Substitutions in a nanobody designed against an Hpt protein

The nanobody (VHH) described here covers a mostly helical surface of an Hpt protein from Halorhodospira, where aliphatic side chains lie among charged and polar ones.

Target sequence: MSDRPVIDLEELLDNIGRDEQLADMLLERIQQDLPVRLATLRDALDRGDPEAAHQVSHPIKGALASVRAVEARECARNLDDAARTGDLATARACLPGLEQAAERLEAAIKARRARTS

Starting nanobody sequence: QVQLVESGGGLVQAGGSLRLSCAASGRTSSSFVMGWFRRAPGKEREFVATISWDDGYTFYTDSVKGRFTISRDHAKNTVSLQMNSLRPEDTAVYYCAAISIYDLFNPNSENGYWGQGTRVTVSA

Predicted structure:
């Protein structure tokens, strides 16, 4: 598989008129929102509630797509597909990868903020 | 649960001004922003301006910077768009929205609230 960036920043910027301030606002917002949403997702999966998991994972997938978080979006899509069809075993198996991708996303956002400060 | 009503559209000569107003009833989640979008003939809906309800942070698309000013009025629960130095390319239907910040450039969100639109026509 090809080596891809954590955030496809050029695609994000192109989609928003190359406004770096808006890009930073979107990235900051997801950095604040994602940990809470992941905790809610984990709780739903722990309870064995695939509908509750889907209700959380679907918006997560959308937010990650909007900020062009390449790896995390793919992990969220896989989890969301499994939750949507009630496949708890697959959804639970996807969660550690999504959490790891989210940590890499946070690191990439912090690195960008330090470079552009 | 949120209804948005736009007003202030109309016909204006190039170089003129219009002020759009959007009255909101109800409240949205803290992750929603209020803003203006527009759809020009033959084009997809595009973002124009947004304002954060809580801290007043504003953001504008490049083509309107310096000409348009978005503002809020907490007491009236309204958002306004002052449009100065209008050009024929500003001709569009303008929509007020309360929408997730993640959907500013992806308008197919089912989680957002949209007004019916108000038409602005700028004649040469």

Numbering is sequential along each chain and follows no antibody scheme. The target site comprises Asn15, Ile16, Gln21, Leu22, Met25, Leu26, Arg29, Ile30, Asp33, Arg37, Ala63, Ser66 and Val67 in helices, with Gly17 and Asp19 in a loop. All structures and outcomes are computed, and none comes from an experiment. Each round alters the current lead, meaning the best nanobody so far.

Round 1. The starting design receives S30G and F32Y in CDR1 and F105N in CDR3. It has no reliable pose, so the contacts of the old residues are unknown. This binder is predicted to bind more weakly than the current lead. It cannot be placed reliably either, leaving no contacts to explain the result, and the starting design is retained.

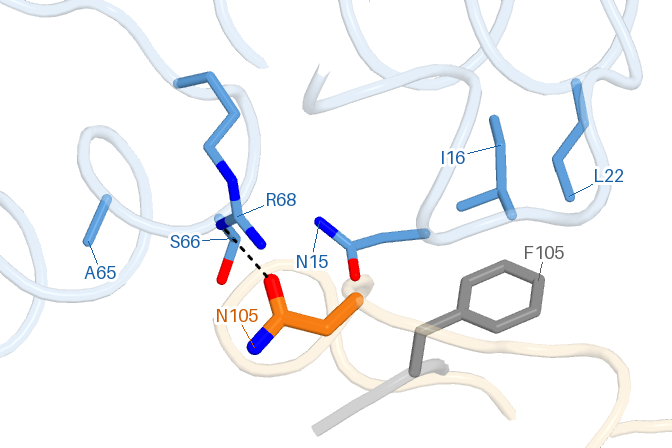
Binder substitution F105N near target Asn15, Ile16 and Leu22, with the old side chain gray, the new one orange and target residues blue. Throughout, dashed lines are the polar contacts of just the one model drawn; some don't hold up in repeat predictions, and the text doesn't count them.

Round 2. S30G in CDR1 is combined with S52I and D55V in CDR2, again with the old contacts unknown. Carrying these substitutions, the nanobody is expected to be a stronger binder than the current lead. It now has a defined pose: Ile52 rests against target Met25, Val55 grazes target Met25 and Arg29, and Gly30 makes no lasting contact. Pairing isoleucine with the nonpolar methionine plausibly helps, although no substitution is tested alone. All three are carried forward.

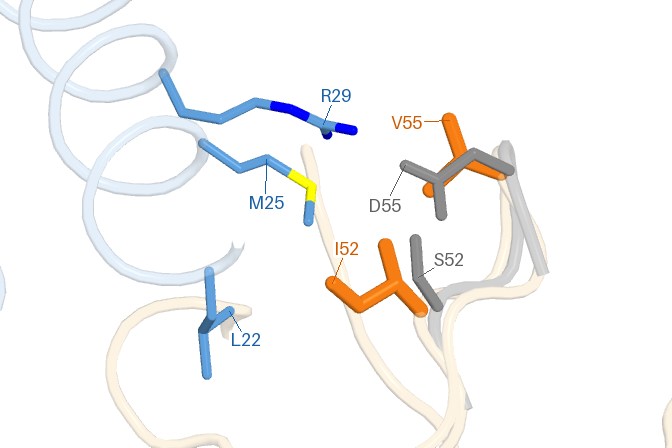
S52I and D55V near target Leu22, Met25 and Arg29, with the old binder superposed on the new pose.

Round 3. L104K replaces a CDR3 leucine that lies against target Leu22 and Leu26. Following this substitution, the nanobody is predicted to bind much more weakly, and the current lead stays. The variant's pose is uncertain. Lysine would probably bring a charge into a nonpolar contact, where nothing compensates for its loss of water.

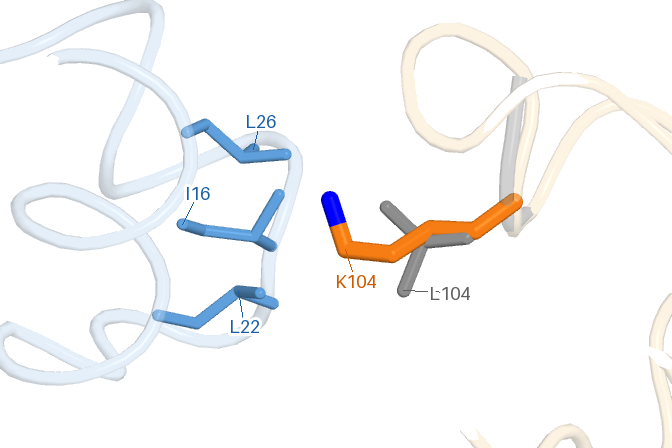
L104K, superposed on the earlier pose, with target Ile16, Leu22 and Leu26.

Round 4. I52D, Y57H and I101W are made together. Binder Ile52 and Tyr57 in CDR2 both touch target Met25, Tyr57 hydrogen-bonds to target Asp19, and Ile101 in CDR3 meets target Leu26 and Arg29. Modelled with the target, the variant appears a far weaker binder and is dropped. Its contacts are unresolved. A carboxylate beside methionine, the shorter reach of histidine or the bulk of tryptophan could each contribute.

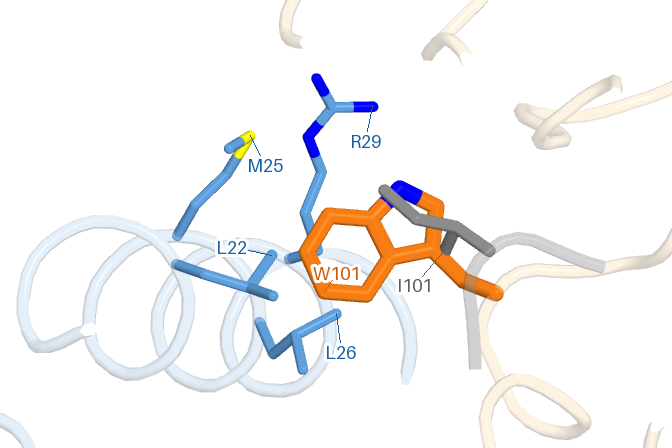
I101W, superposed on the earlier pose, with target Leu22, Met25, Leu26 and Arg29.

Round 5. Y102E, D103Y and N111I all fall in CDR3. Binder Tyr102 nestles against target Arg29, Ile30, Ala63 and Val67. It hydrogen-bonds to target Asp33 and the backbone of target Arg29 and Ile30, while its own backbone bonds to target Ser66. Binder Asp103 and Asn111 only brush target Ser66 and Pro59, respectively. This binder is computed to bind far more weakly than the current lead and is set aside. No dependable pose emerges. Exchanging a well-connected ring for a negative charge near target Asp33 is a likely cause, though the other substitutions may share the blame.

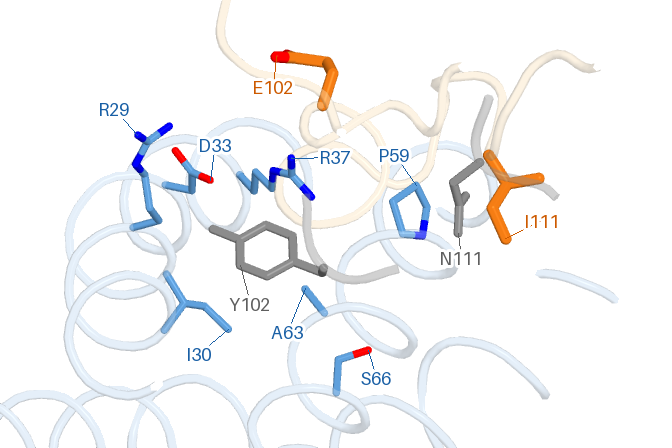
Y102E and N111I, superposed on the earlier pose, with target Arg29, Ile30, Asp33, Pro59 and Ala63.

Round 6. I101Q alters the CDR3 isoleucine that contacts target Leu26 and Arg29. With I101Q, the nanobody is expected to be a weaker binder than the current lead, which is kept. The new contacts are uncertain, but a polar amide is presumably a poorer partner for leucine and the aliphatic stem of arginine.

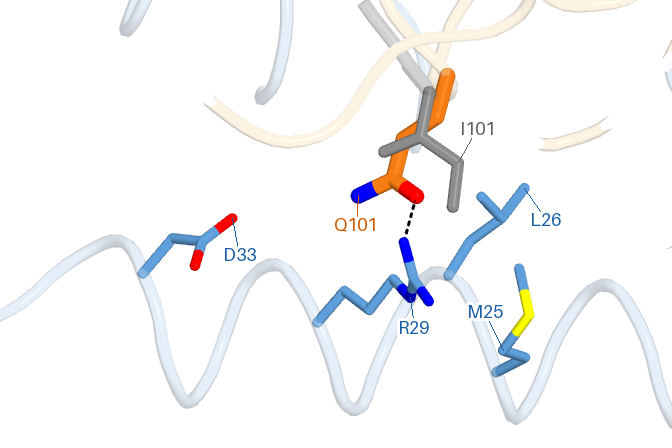
I101Q with target Met25, Leu26, Arg29 and Asp33.

Round 7. S31E, Y57E and I101M span all three CDRs. Binder Ser31 hydrogen-bonds to target Arg29, Tyr57 engages target Asp19 and Met25, and Ile101 lies on target Leu26 and Arg29. After these substitutions, predicted binding is much weaker, and none is kept. The variant has no settled placement. Glutamate at 57 would remove the ring and might repel target Asp19, but its effect cannot be separated from the others.

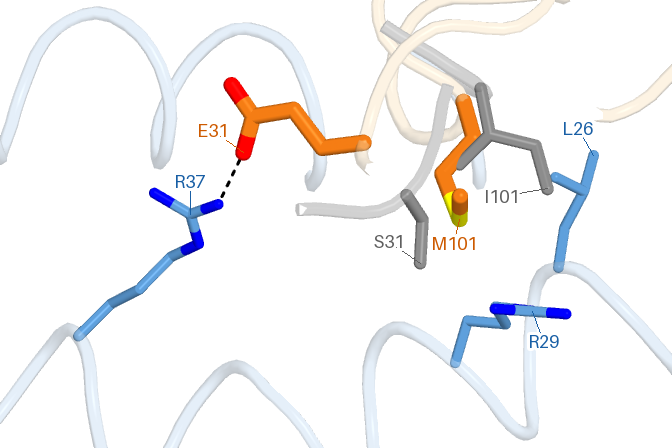
I101M and S31E with target Leu26, Arg29 and Arg37.

Round 8. S31R changes only the CDR1 serine that hydrogen-bonds to target Arg29. In the modelled complex, this variant seems a far weaker binder, so Ser31 remains. No contacts can be assigned with confidence. The position may lack room for a long side chain, and arginine would also set one positive charge beside another.

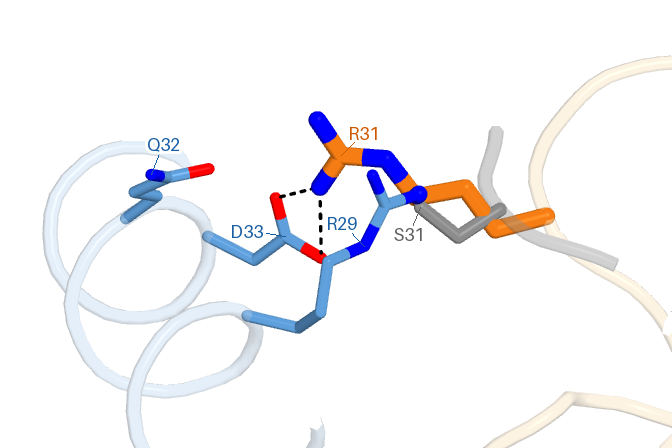
S31R with target Arg29, Gln32 and Asp33.

Round 9. Y102W replaces the CDR3 tyrosine that sits among target Arg29, Ile30, Ala63 and Val67 and hydrogen-bonds to target Asp33. This binder is predicted to bind more weakly than the current lead and is not retained. Its pose is unresolved. An aromatic ring alone appears insufficient, perhaps because tryptophan is larger and lacks the hydroxyl that lets tyrosine both donate and accept hydrogen bonds.

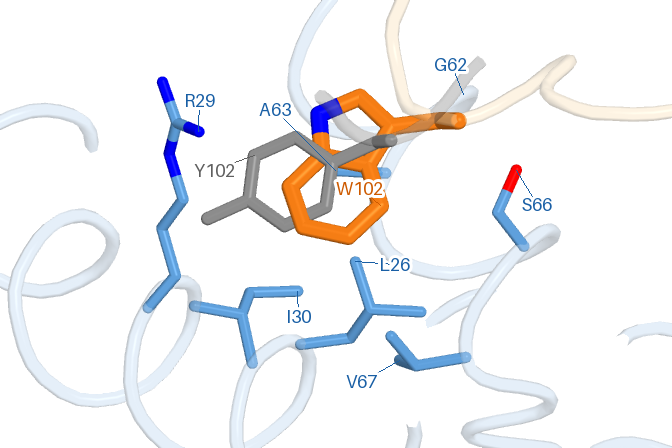
Y102W with target Arg29, Ile30, Ala63, Ser66 and Val67.

Round 10. D54Y, Y57F and F105Y are combined. Binder Asp54 in CDR2 forms a salt bridge with target Arg29, Tyr57 bonds to target Asp19 and touches target Met25, and Phe105 rests on target Ile16. Carrying this set, the nanobody is expected to be a much weaker binder than the current lead, which stands. The pose is uncertain, but the lost charge at 54 and lost hydroxyl at 57 are both plausible costs.

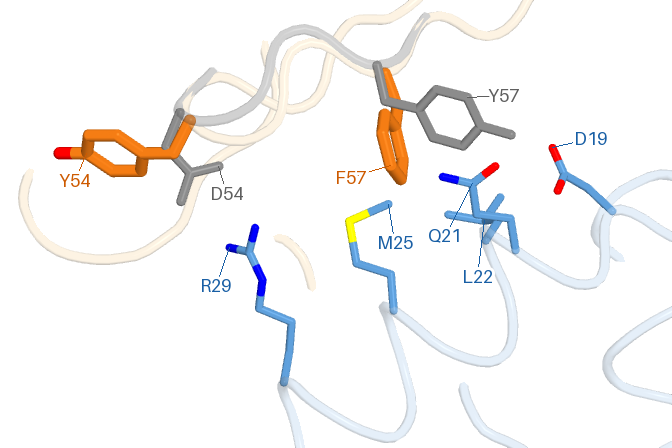
Y57F and D54Y, superposed on the earlier pose, with target Asp19, Met25 and Arg29.

Round 11. D54N, L104W and F105Y alter, respectively, the salt bridge to target Arg29, the contact with target Leu22 and Leu26, and the contact with target Ile16. Following these substitutions, computed binding is far weaker, and the variant is discarded. It cannot be positioned reliably. Asparagine cannot form an ion pair and tryptophan may crowd the leucines, although neither effect is isolated.

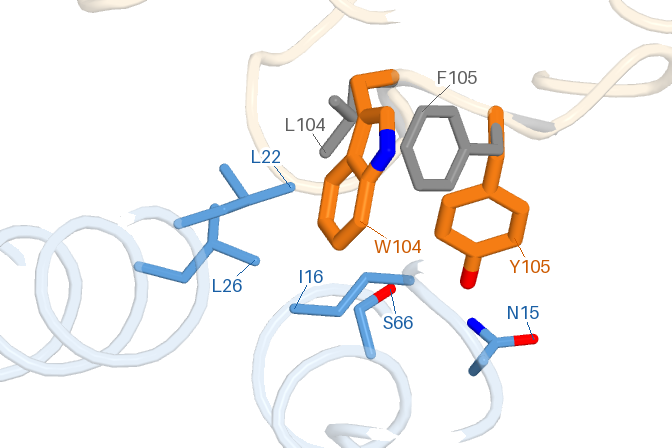
F105Y and L104W, superposed on the earlier pose, with target Asn15, Ile16, Leu22 and Leu26.

Round 12. I52R, D54E and L104I replace the binder residues that meet target Met25, target Arg29, and target Leu22 and Leu26, respectively. Modelled in complex, the variant appears a much weaker binder and is not carried forward. Its contacts are unknown. Arginine at 52 may put an unwelcome charge against methionine, and even the two conservative substitutions change reach or branching.

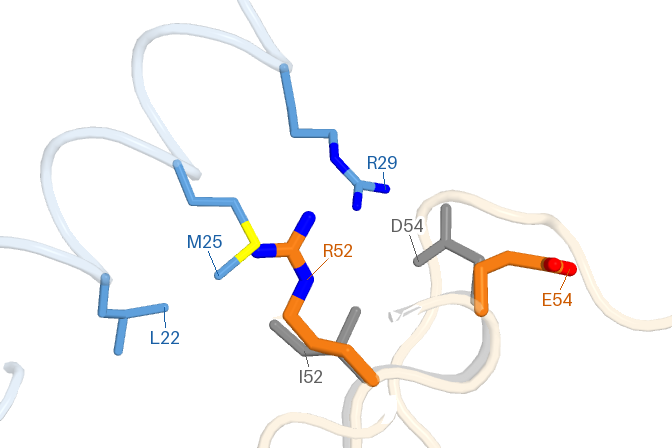
I52R and D54E, superposed on the earlier pose, with target Leu22, Met25 and Arg29.

Round 13. D54Y, Y57G and L104I are introduced where Asp54 pairs with target Arg29, Tyr57 contacts target Asp19 and Met25, and Leu104 meets target Leu22 and Leu26. This binder is computed to bind far more weakly than the current lead, which is unchanged. No trustworthy pose results. Losing both the salt bridge and the entire side chain at 57 probably contributes, but the individual shares are unknown.

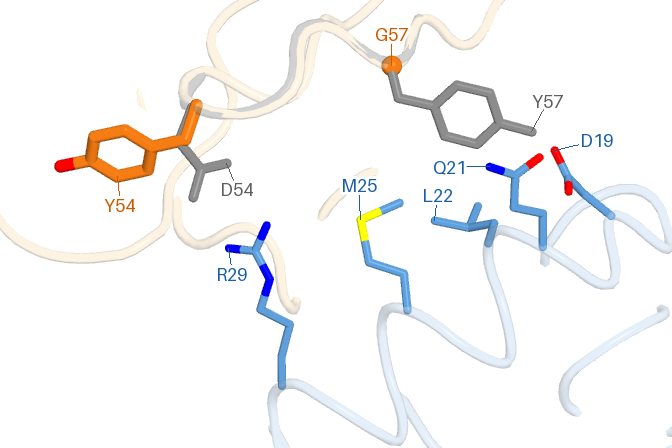
Y57G and D54Y, superposed on the earlier pose, with target Asp19, Leu22, Met25 and Arg29.

Round 14. F105N replaces the CDR3 phenylalanine that rests on target Ile16. Carrying F105N, the nanobody is predicted to be a far stronger binder and becomes the current lead. Asn105 hydrogen-bonds to the backbone of target Asn15. In CDR2, Tyr57 gains packing against target Asp19, and Phe59 against target Ile16. The smaller amide may supply a polar anchor while letting CDR2 settle closer. The same substitution belongs to the unsuccessful set in round 1, which suggests that its value depends on the rest of the sequence.

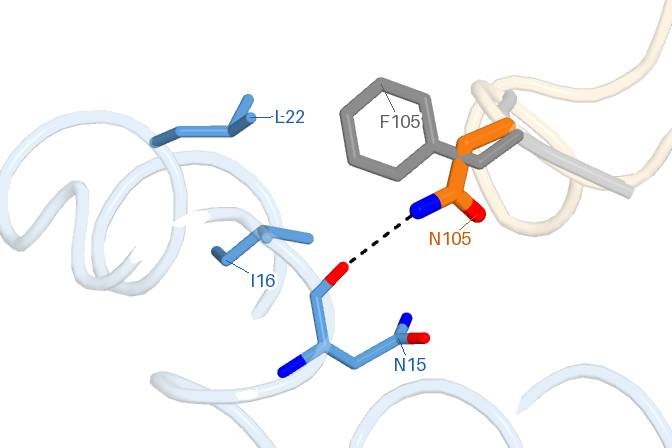
F105N with target Asn15, Ile16 and Leu22.

Round 15. G30S, N105G and N111D are made together. Binder Asn105 bonds to the backbone of target Asn15, whereas Gly30 and Asn111 have no persistent target contact. After these substitutions, the nanobody is expected to bind much more weakly, and the current lead is kept. Gly105 makes no stable contact, and Asp111 only skims target Pro59. Ser30 gains a backbone hydrogen bond to target Arg29, but Ser31 loses its bond to that residue. The bonds lost at 105 and 31 may outweigh the gain.

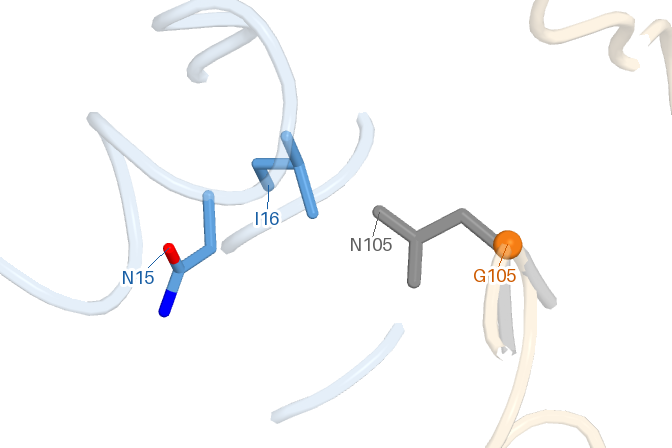
N105G with target Asn15 and Ile16.

Round 16. F32Y adds a hydroxyl to a CDR1 ring that has no consistent target contact. Modelled with the target, the variant seems about as strong a binder as the current lead, which remains in place. Tyr32 also makes no lasting contact, which probably explains the similar result.

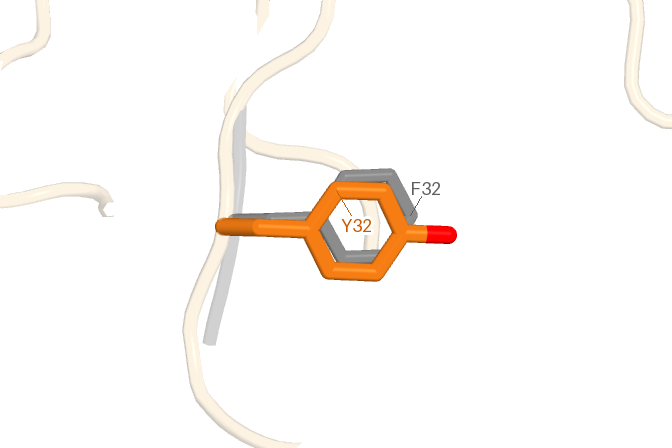
F32Y, with no target residue close enough to be drawn.

The best design overall is that of round 14, carrying S30G, S52I, D55V and F105N. Its interface is modelled with confidence, and its predicted binding is far stronger than that of the starting nanobody.

Final nanobody sequence: QVQLVESGGGLVQAGGSLRLSCAASGRTSGSFVMGWFRRAPGKEREFVATIIWDVGYTFYTDSVKGRFTISRDHAKNTVSLQMNSLRPEDTAVYYCAAISIYDLNNPNSENGYWGQGTRVTVSA

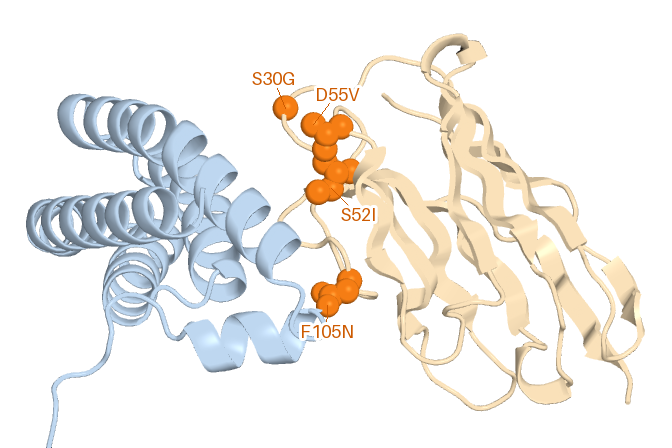
The whole final complex, with the target pale blue, the binder pale orange and side chains that differ from the start shown as orange spheres.

The predictions favor a binder that covers the target's nonpolar residues with medium-sized aliphatic side chains: Ile52 on target Met25, Ile101 on target Leu26 and Arg29, and Leu104 on target Leu22 and Leu26. Aromatic residues extend this contact. Binder Phe59 covers target Ile16 and Leu22, while Tyr57 and Tyr102 combine ring packing with hydrogen bonds to target Asp19 and Asp33, respectively. Short polar side chains complete the interface, with Ser31 and Asp54 holding target Arg29, and Asn105, preferred over phenylalanine in this setting, bonding to the backbone of target Asn15.

Single substitutions argue against arginine at binder position 31, glutamine at 101, tryptophan at 102 and lysine at 104, whereas position 32 accepts phenylalanine or tyrosine. The predictions also favor keeping Ile52, Asp54 and Tyr57, although that evidence comes only from combined substitutions.